Student: The target is a DUF1934 domain-containing protein from Streptococcus, possibly just one domain of it.

Target sequence: MQIHLRNEIDLDGQREVIDQTHPVDVTEKNGFSYFIFVNEEKERVVIKCNDQELIMTRFSSPKSVLRFHREVQALVTIPTPMGIQHFMTKTSKFIFDKTNHSIKLDYVLKQPDSESQNIFAKYQLELTWF

Starting nanobody: QVQLVESGGGLVQAGGSLRLSCAASGRTYRIFLMGWFRQAPGKEREFVAAIFLRNDITYYADSVKGRFTISRDNAKNTVYLQMNSLKPEDTAVYYCAAVDLLIDGSGLEFKEYWGQGTQVTVSS

Co-folded model of the target and the binder:
Amino acid sequence: MQIHLRNEIDLDGQREVIDQTHPVDVTEKNGFSYFIFVNEEKERVVIKCNDQELIMTRFSSPKSVLRFHREVQALVTIPTPMGIQHFMTKTSKFIFDKTNHSIKLDYVLKQPDSESQNIFAKYQLELTWF
Amino acid sequence: QVQLVESGGGLVQAGGSLRLSCAASGRTYRIFLMGWFRQAPGKEREFVAAIFLRNDITYYADSVKGRFTISRDNAKNTVYLQMNSLKPEDTAVYYCAAVDLLIDGSGLEFKEYWGQGTQVTVSS
């Protein structure tokens, strides 16, 4: 199986596109779908999701954790050389379509202690597996 | 795709002051965090100071707090380190660092960039 990840990113009006495909192991357990692959940095990535939430863990040292929830803001934890950084996701579109093998997330990344006008970036993420 | 160039290092007497500059070029709109590290001979590289480019929130290592100030100039994509009340222990190579959103298959992670370093020597 392959997973195709496409993320269209708006960074202060500048558009960036991530478009990658990886071999993936897909399993289901306890009402969650799991997508397991190795990124280009040779790190394991685990995506755990249902129709309400998605959690993406990159097993770097230390690990990165990205959380998305259909209805509430969710915590993002990103290690940097300057310390572990915390952000929030606010998800405006969350579609998990098992029949067509797709996940679509529209979200913004913001700092935890800021108003909505302090949005760092806007994202349109599409995952497909085949 | 981001290059960092440090300047302003040199020799200074204890109790003196020095200002380091770090100029960023390339795809600088991606950078959200910039900072300074230092490495003395025979020691591991250590954190000194950082600044968020969105809201100018700053933070410092305990060893430099109250003596060093990090700041920036948006017009030139330049970050500064004002170093006051310098001590011989501050002698090191100072490195500028920047963090952006890493573009990979996960869609949200950091990419780090480093300058080549500038020497600061504080004499007794």

Where is the site?

Tutor: It covers several target strands, bearing L11, E16, R58, I78 and F120, and a loop containing T80, P81 and M82. Numbering is sequential along each chain, without an antibody scheme. All structures and binding effects here are computed, not measured. Each step is compared with the incumbent, the best design so far.

Student: What does G107R in the binder's CDR3 do?

Tutor: Predicted affinity decreases. The glycine has no stable contact. Arginine forms a salt bridge with target E41 but also approaches target R58, and that repulsion may outweigh the gain.

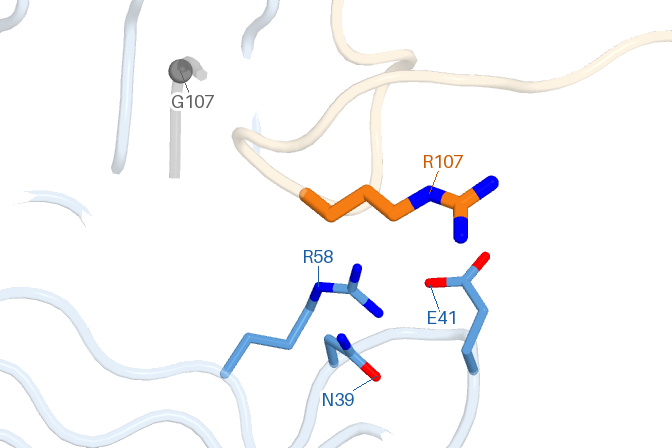
G107R near target N39, E41 and R58, with the old binder overlaid on the new pose (old side chain gray, new orange, target blue). The close-ups each come from a single predicted structure, whose polar contacts are dashed; the description keeps to bonds found in a majority of the models.

Student: And V99L, also in CDR3?

Tutor: It is predicted to be harmless, with no real gain, so the incumbent stays. Valine rests against target T80. The longer leucine also reaches M82, but binder W114 loses target P81, perhaps evening things out.

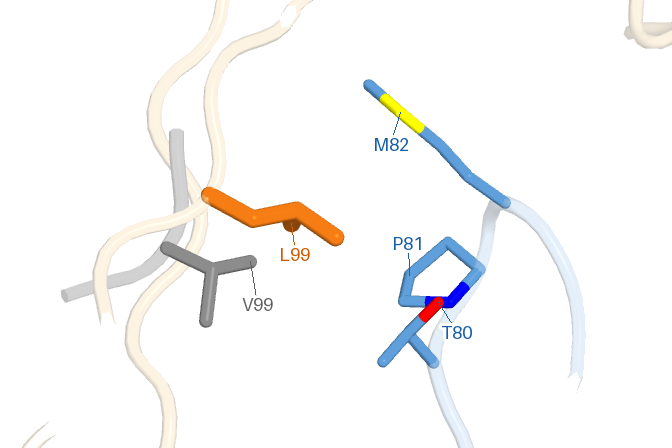
V99L beside target T80, P81 and M82.

Student: What about G35T/L108F, in CDR1 and CDR3?

Tutor: The pair is expected to reduce affinity. Binder position 35 only grazes target M82 either way. At 108, leucine touches target L66 and L109, while phenylalanine keeps only L66. Added bulk may fit poorly at either position, but we cannot separate them.

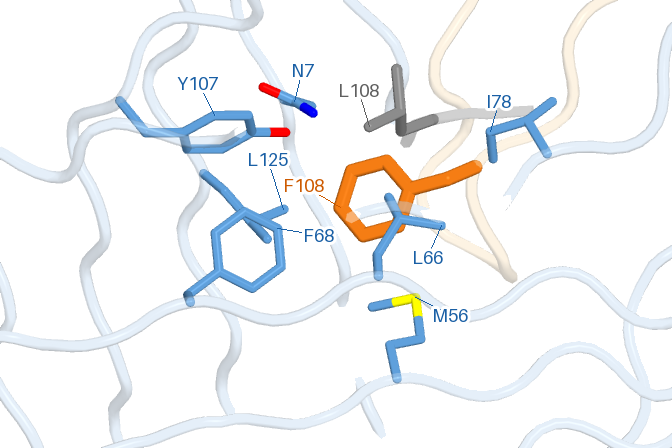
L108F among target residues including M56, L66, I78 and Y107.

Student: How does Y29H/F52E, in CDR1 and CDR2, fare?

Tutor: Predicted affinity increases, making this the incumbent. Tyrosine lies against target L11, Q14 and E16, hydrogen bonding to E16; histidine keeps just Q14. At 52, phenylalanine's contact with target Q85 gives way to a glutamate hydrogen bond with Q111. Binder F32 gains target I78 and Q85, and binder L33 gains T80, so CDR1 may seat better. Neither mutation can take the credit alone.

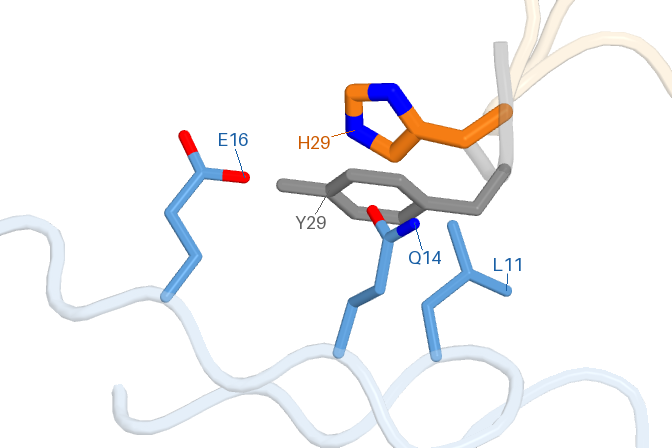
Y29H beside target L11, Q14 and E16.

Student: Next is R30V in CDR1.

Tutor: That is predicted to be harmful. Arginine touches target L11 and forms a salt bridge with E16. Valine touches both but has no charge to offer, a likely cost beside an acidic residue. Binder F32 also loses target I78 and F120.

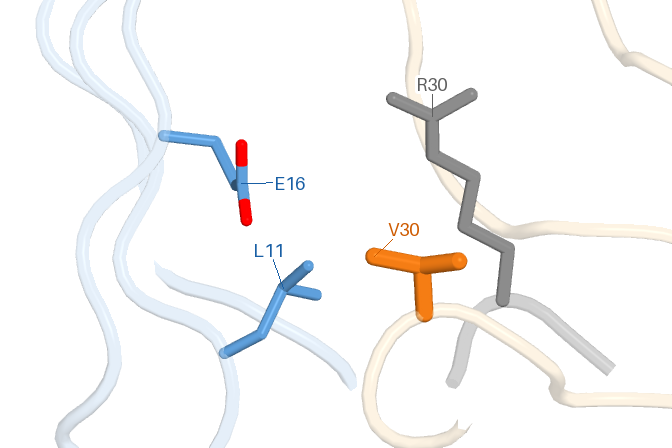
R30V beside target L11 and E16.

Student: What happens with F32M, in the same loop?

Tutor: Predicted affinity decreases sharply. Phenylalanine spans target I78, Q85, F87 and F120, whereas methionine retains only F87. Both are hydrophobic, so this patch seems to need the broad, rigid ring.

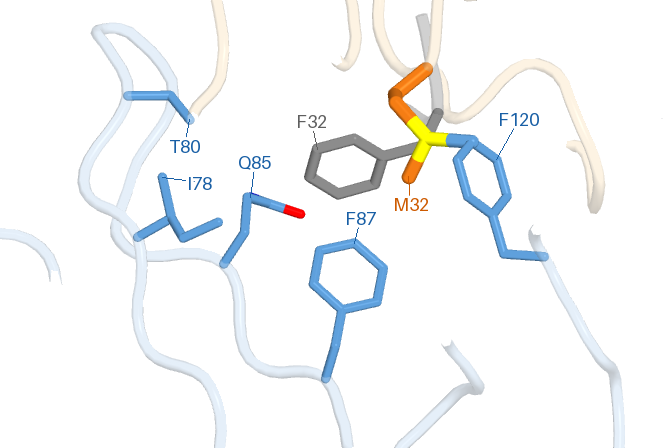
F32M among target I78, T80, Q85, F87 and F120.

Student: And F110W in CDR3?

Tutor: It is expected to enhance affinity, and joins Y29H/F52E in the incumbent. Phenylalanine contacts target P62, I78 and P79. Tryptophan keeps these, adds S64 and hydrogen bonds to the P79 backbone. Its larger ring and NH donor plausibly suit a nonpolar surface with an available carbonyl.

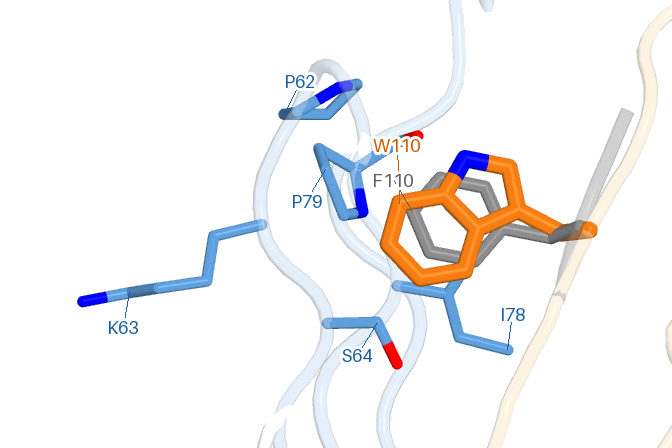
F110W among target P62, K63, S64, I78 and P79.

Student: What does V99T do in CDR3?

Tutor: It is predicted to be very harmful. Threonine resembles valine in shape and still meets target T80, but binder F32 loses target I78, L33 loses T80, and D104 loses its salt bridge with R58. A hydroxyl here may unsettle the surrounding hydrophobic packing.

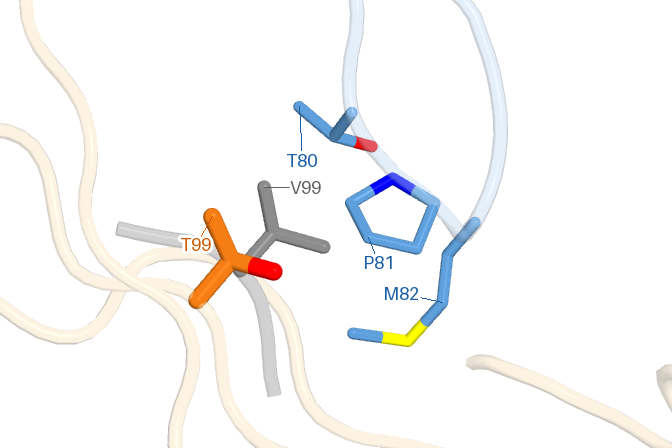
V99T beside target T80, P81 and M82.

Student: How about G105S, further along CDR3?

Tutor: Predicted affinity holds about steady, and the incumbent stands. Glycine's backbone hydrogen bonds to target Q20. Serine instead leans on Q20 and hydrogen bonds to target N7, apparently an even trade.

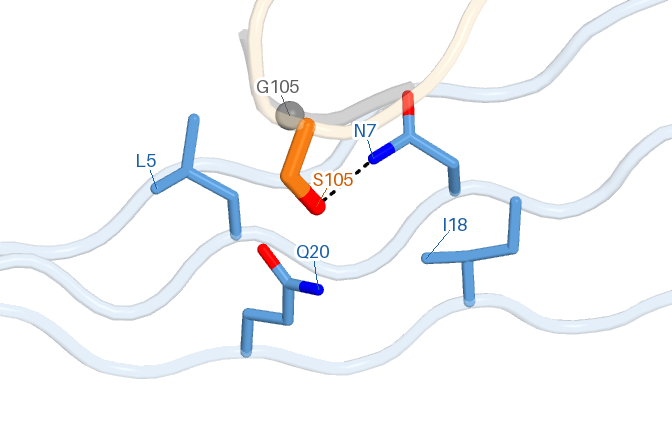
G105S near target L5, N7, I18 and Q20.

Student: And N55S in CDR2?

Tutor: This is predicted to be harmless, but is not adopted. Asparagine and serine both merely brush target Q111 and N118, so little seems to be at stake.

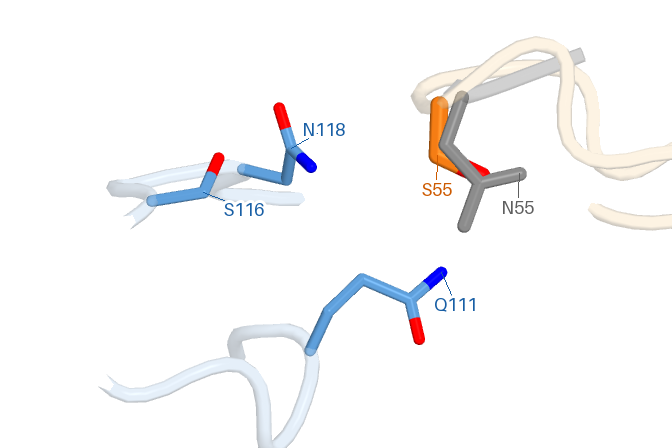
N55S near target Q111, S116 and N118.

Student: What does V99L do on the current incumbent?

Tutor: Here it is expected to reduce affinity greatly. Leucine again adds target M82 to T80, but binder F32 loses target I78, L33 loses T80, and F47 loses M82. The F32 and L33 contacts arrived with Y29H/F52E, so the interface may now have less room for leucine. Tolerance on one background need not transfer to another.

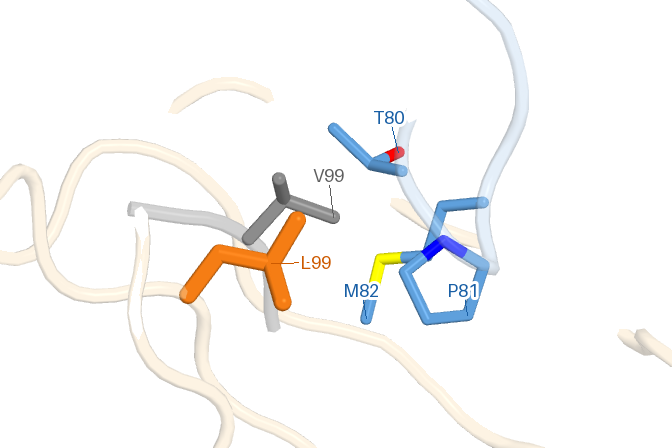
V99L on the later background, beside target T80, P81 and M82.

Student: What about E52Q in CDR2?

Tutor: Predicted affinity is essentially unchanged, so E52 stays. In this incumbent, glutamate only skims target Q85 and Q111. Glutamine hydrogen bonds to Q85, while binder R27 loses its salt bridge with target E16. The charge at 52 appears dispensable.

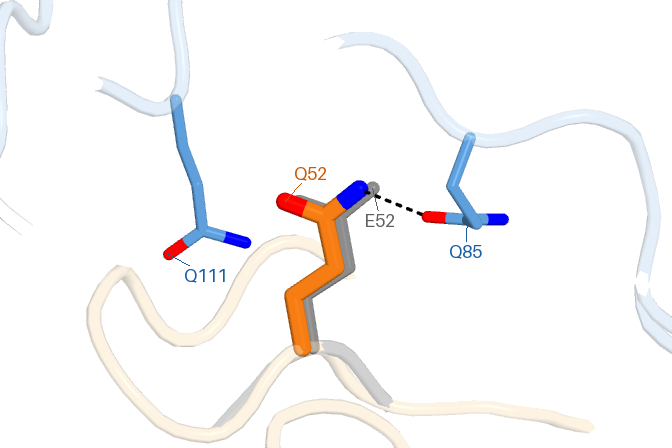
E52Q near target Q85 and Q111.

Student: And G35Y in CDR1?

Tutor: It is predicted to be severely harmful. Glycine lies just within reach of target M82. The tyrosine variant cannot be placed reliably, so its contacts are unknown; crowding by the large ring is only a guess.

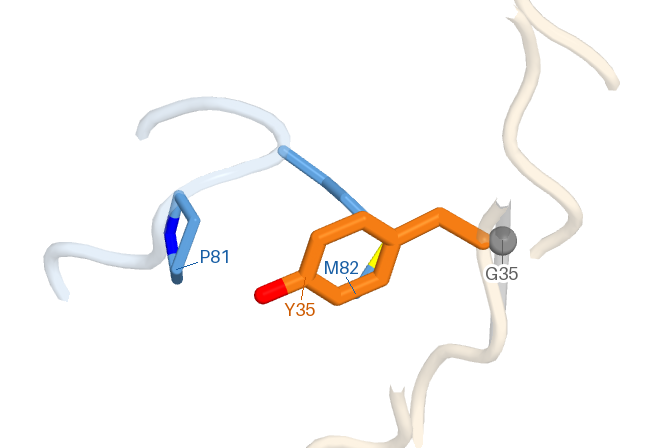
G35Y near target P81 and M82, with the variant overlaid on the earlier design's pose.

Student: How does W110D in CDR3 fare?

Tutor: Predicted affinity decreases steeply. Aspartate keeps target I78 and forms a salt bridge with R58, but gives up tryptophan's contacts with P62, S64 and P79, including the hydrogen bond. Binder D104 also loses its own bridge to R58. The new charge pair seems a poor substitute for the ring.

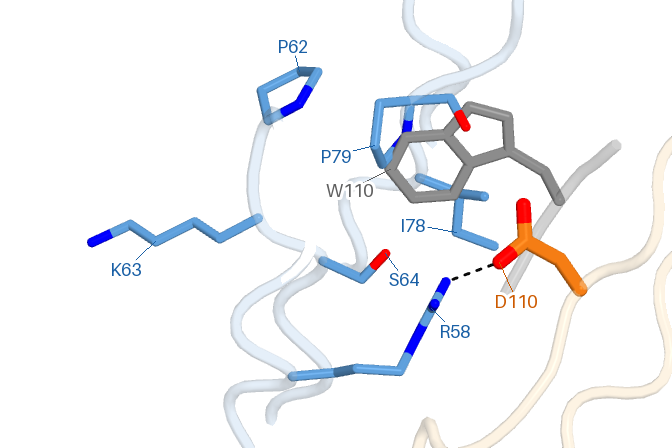
W110D among target R58, P62, K63, S64, I78 and P79.

Student: And I103S/W110E, both in CDR3?

Tutor: Together they are expected to reduce affinity substantially. Isoleucine nestles against target L66 and Y123, while serine finds no lasting partner. Glutamate, replacing tryptophan's broad contact, hardly reaches target R58 and P79. Lost hydrophobic packing is the likely cause, though each mutation's share is unknown.

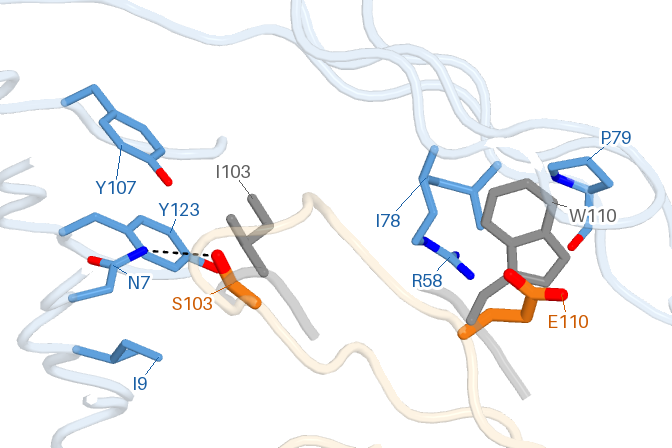
I103S/W110E with target residues including R58, I78, P79 and Y123.

Student: Which design is best overall?

Tutor: The one carrying Y29H/F52E/F110W. Its predicted affinity is far above the starting design's, and its interface is modelled with confidence.

Final sequence: QVQLVESGGGLVQAGGSLRLSCAASGRTHRIFLMGWFRQAPGKEREFVAAIELRNDITYYADSVKGRFTISRDNAKNTVYLQMNSLKPEDTAVYYCAAVDLLIDGSGLEWKEYWGQGTQVTVSS

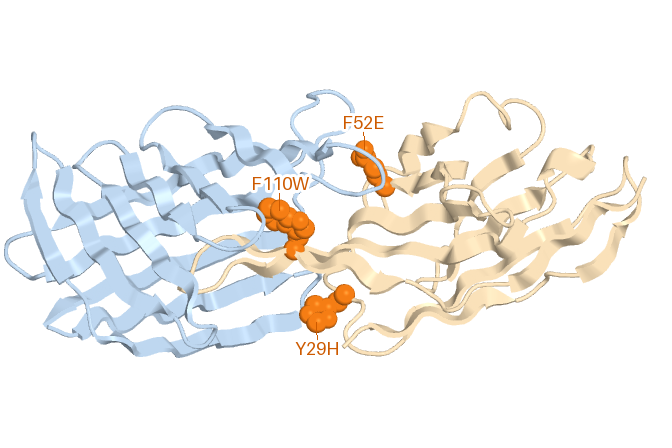
The final complex, with the target pale blue, the binder pale orange and side chains that differ from the start as orange spheres.

Student: So what does this target want from a binder?

Tutor: The predictions favor aromatic rings at two binder positions: F32 against target I78, Q85, F87 and F120, and W110 against P62, S64, I78 and P79, with a hydrogen bond to the P79 backbone. They also favor a compact, nonpolar V99 beside target T80, and a positive R30 near E16.

In the final model, binder L33, F37, F47 and A50 surround target M82, while L101, I103 and L108 cover hydrophobic strand residues, though no step isolates their contributions. H29 and E52 are favored as a pair, with glutamine also tolerated at 52. Binder positions 55 and 105 accept serine.

The predictions argue against tyrosine at binder position 35, arginine at 107 near target R58, and threonine or leucine at 99 in the improved interface. They also disfavor giving up the ring at 32 or 110, even in exchange for a salt bridge at 110.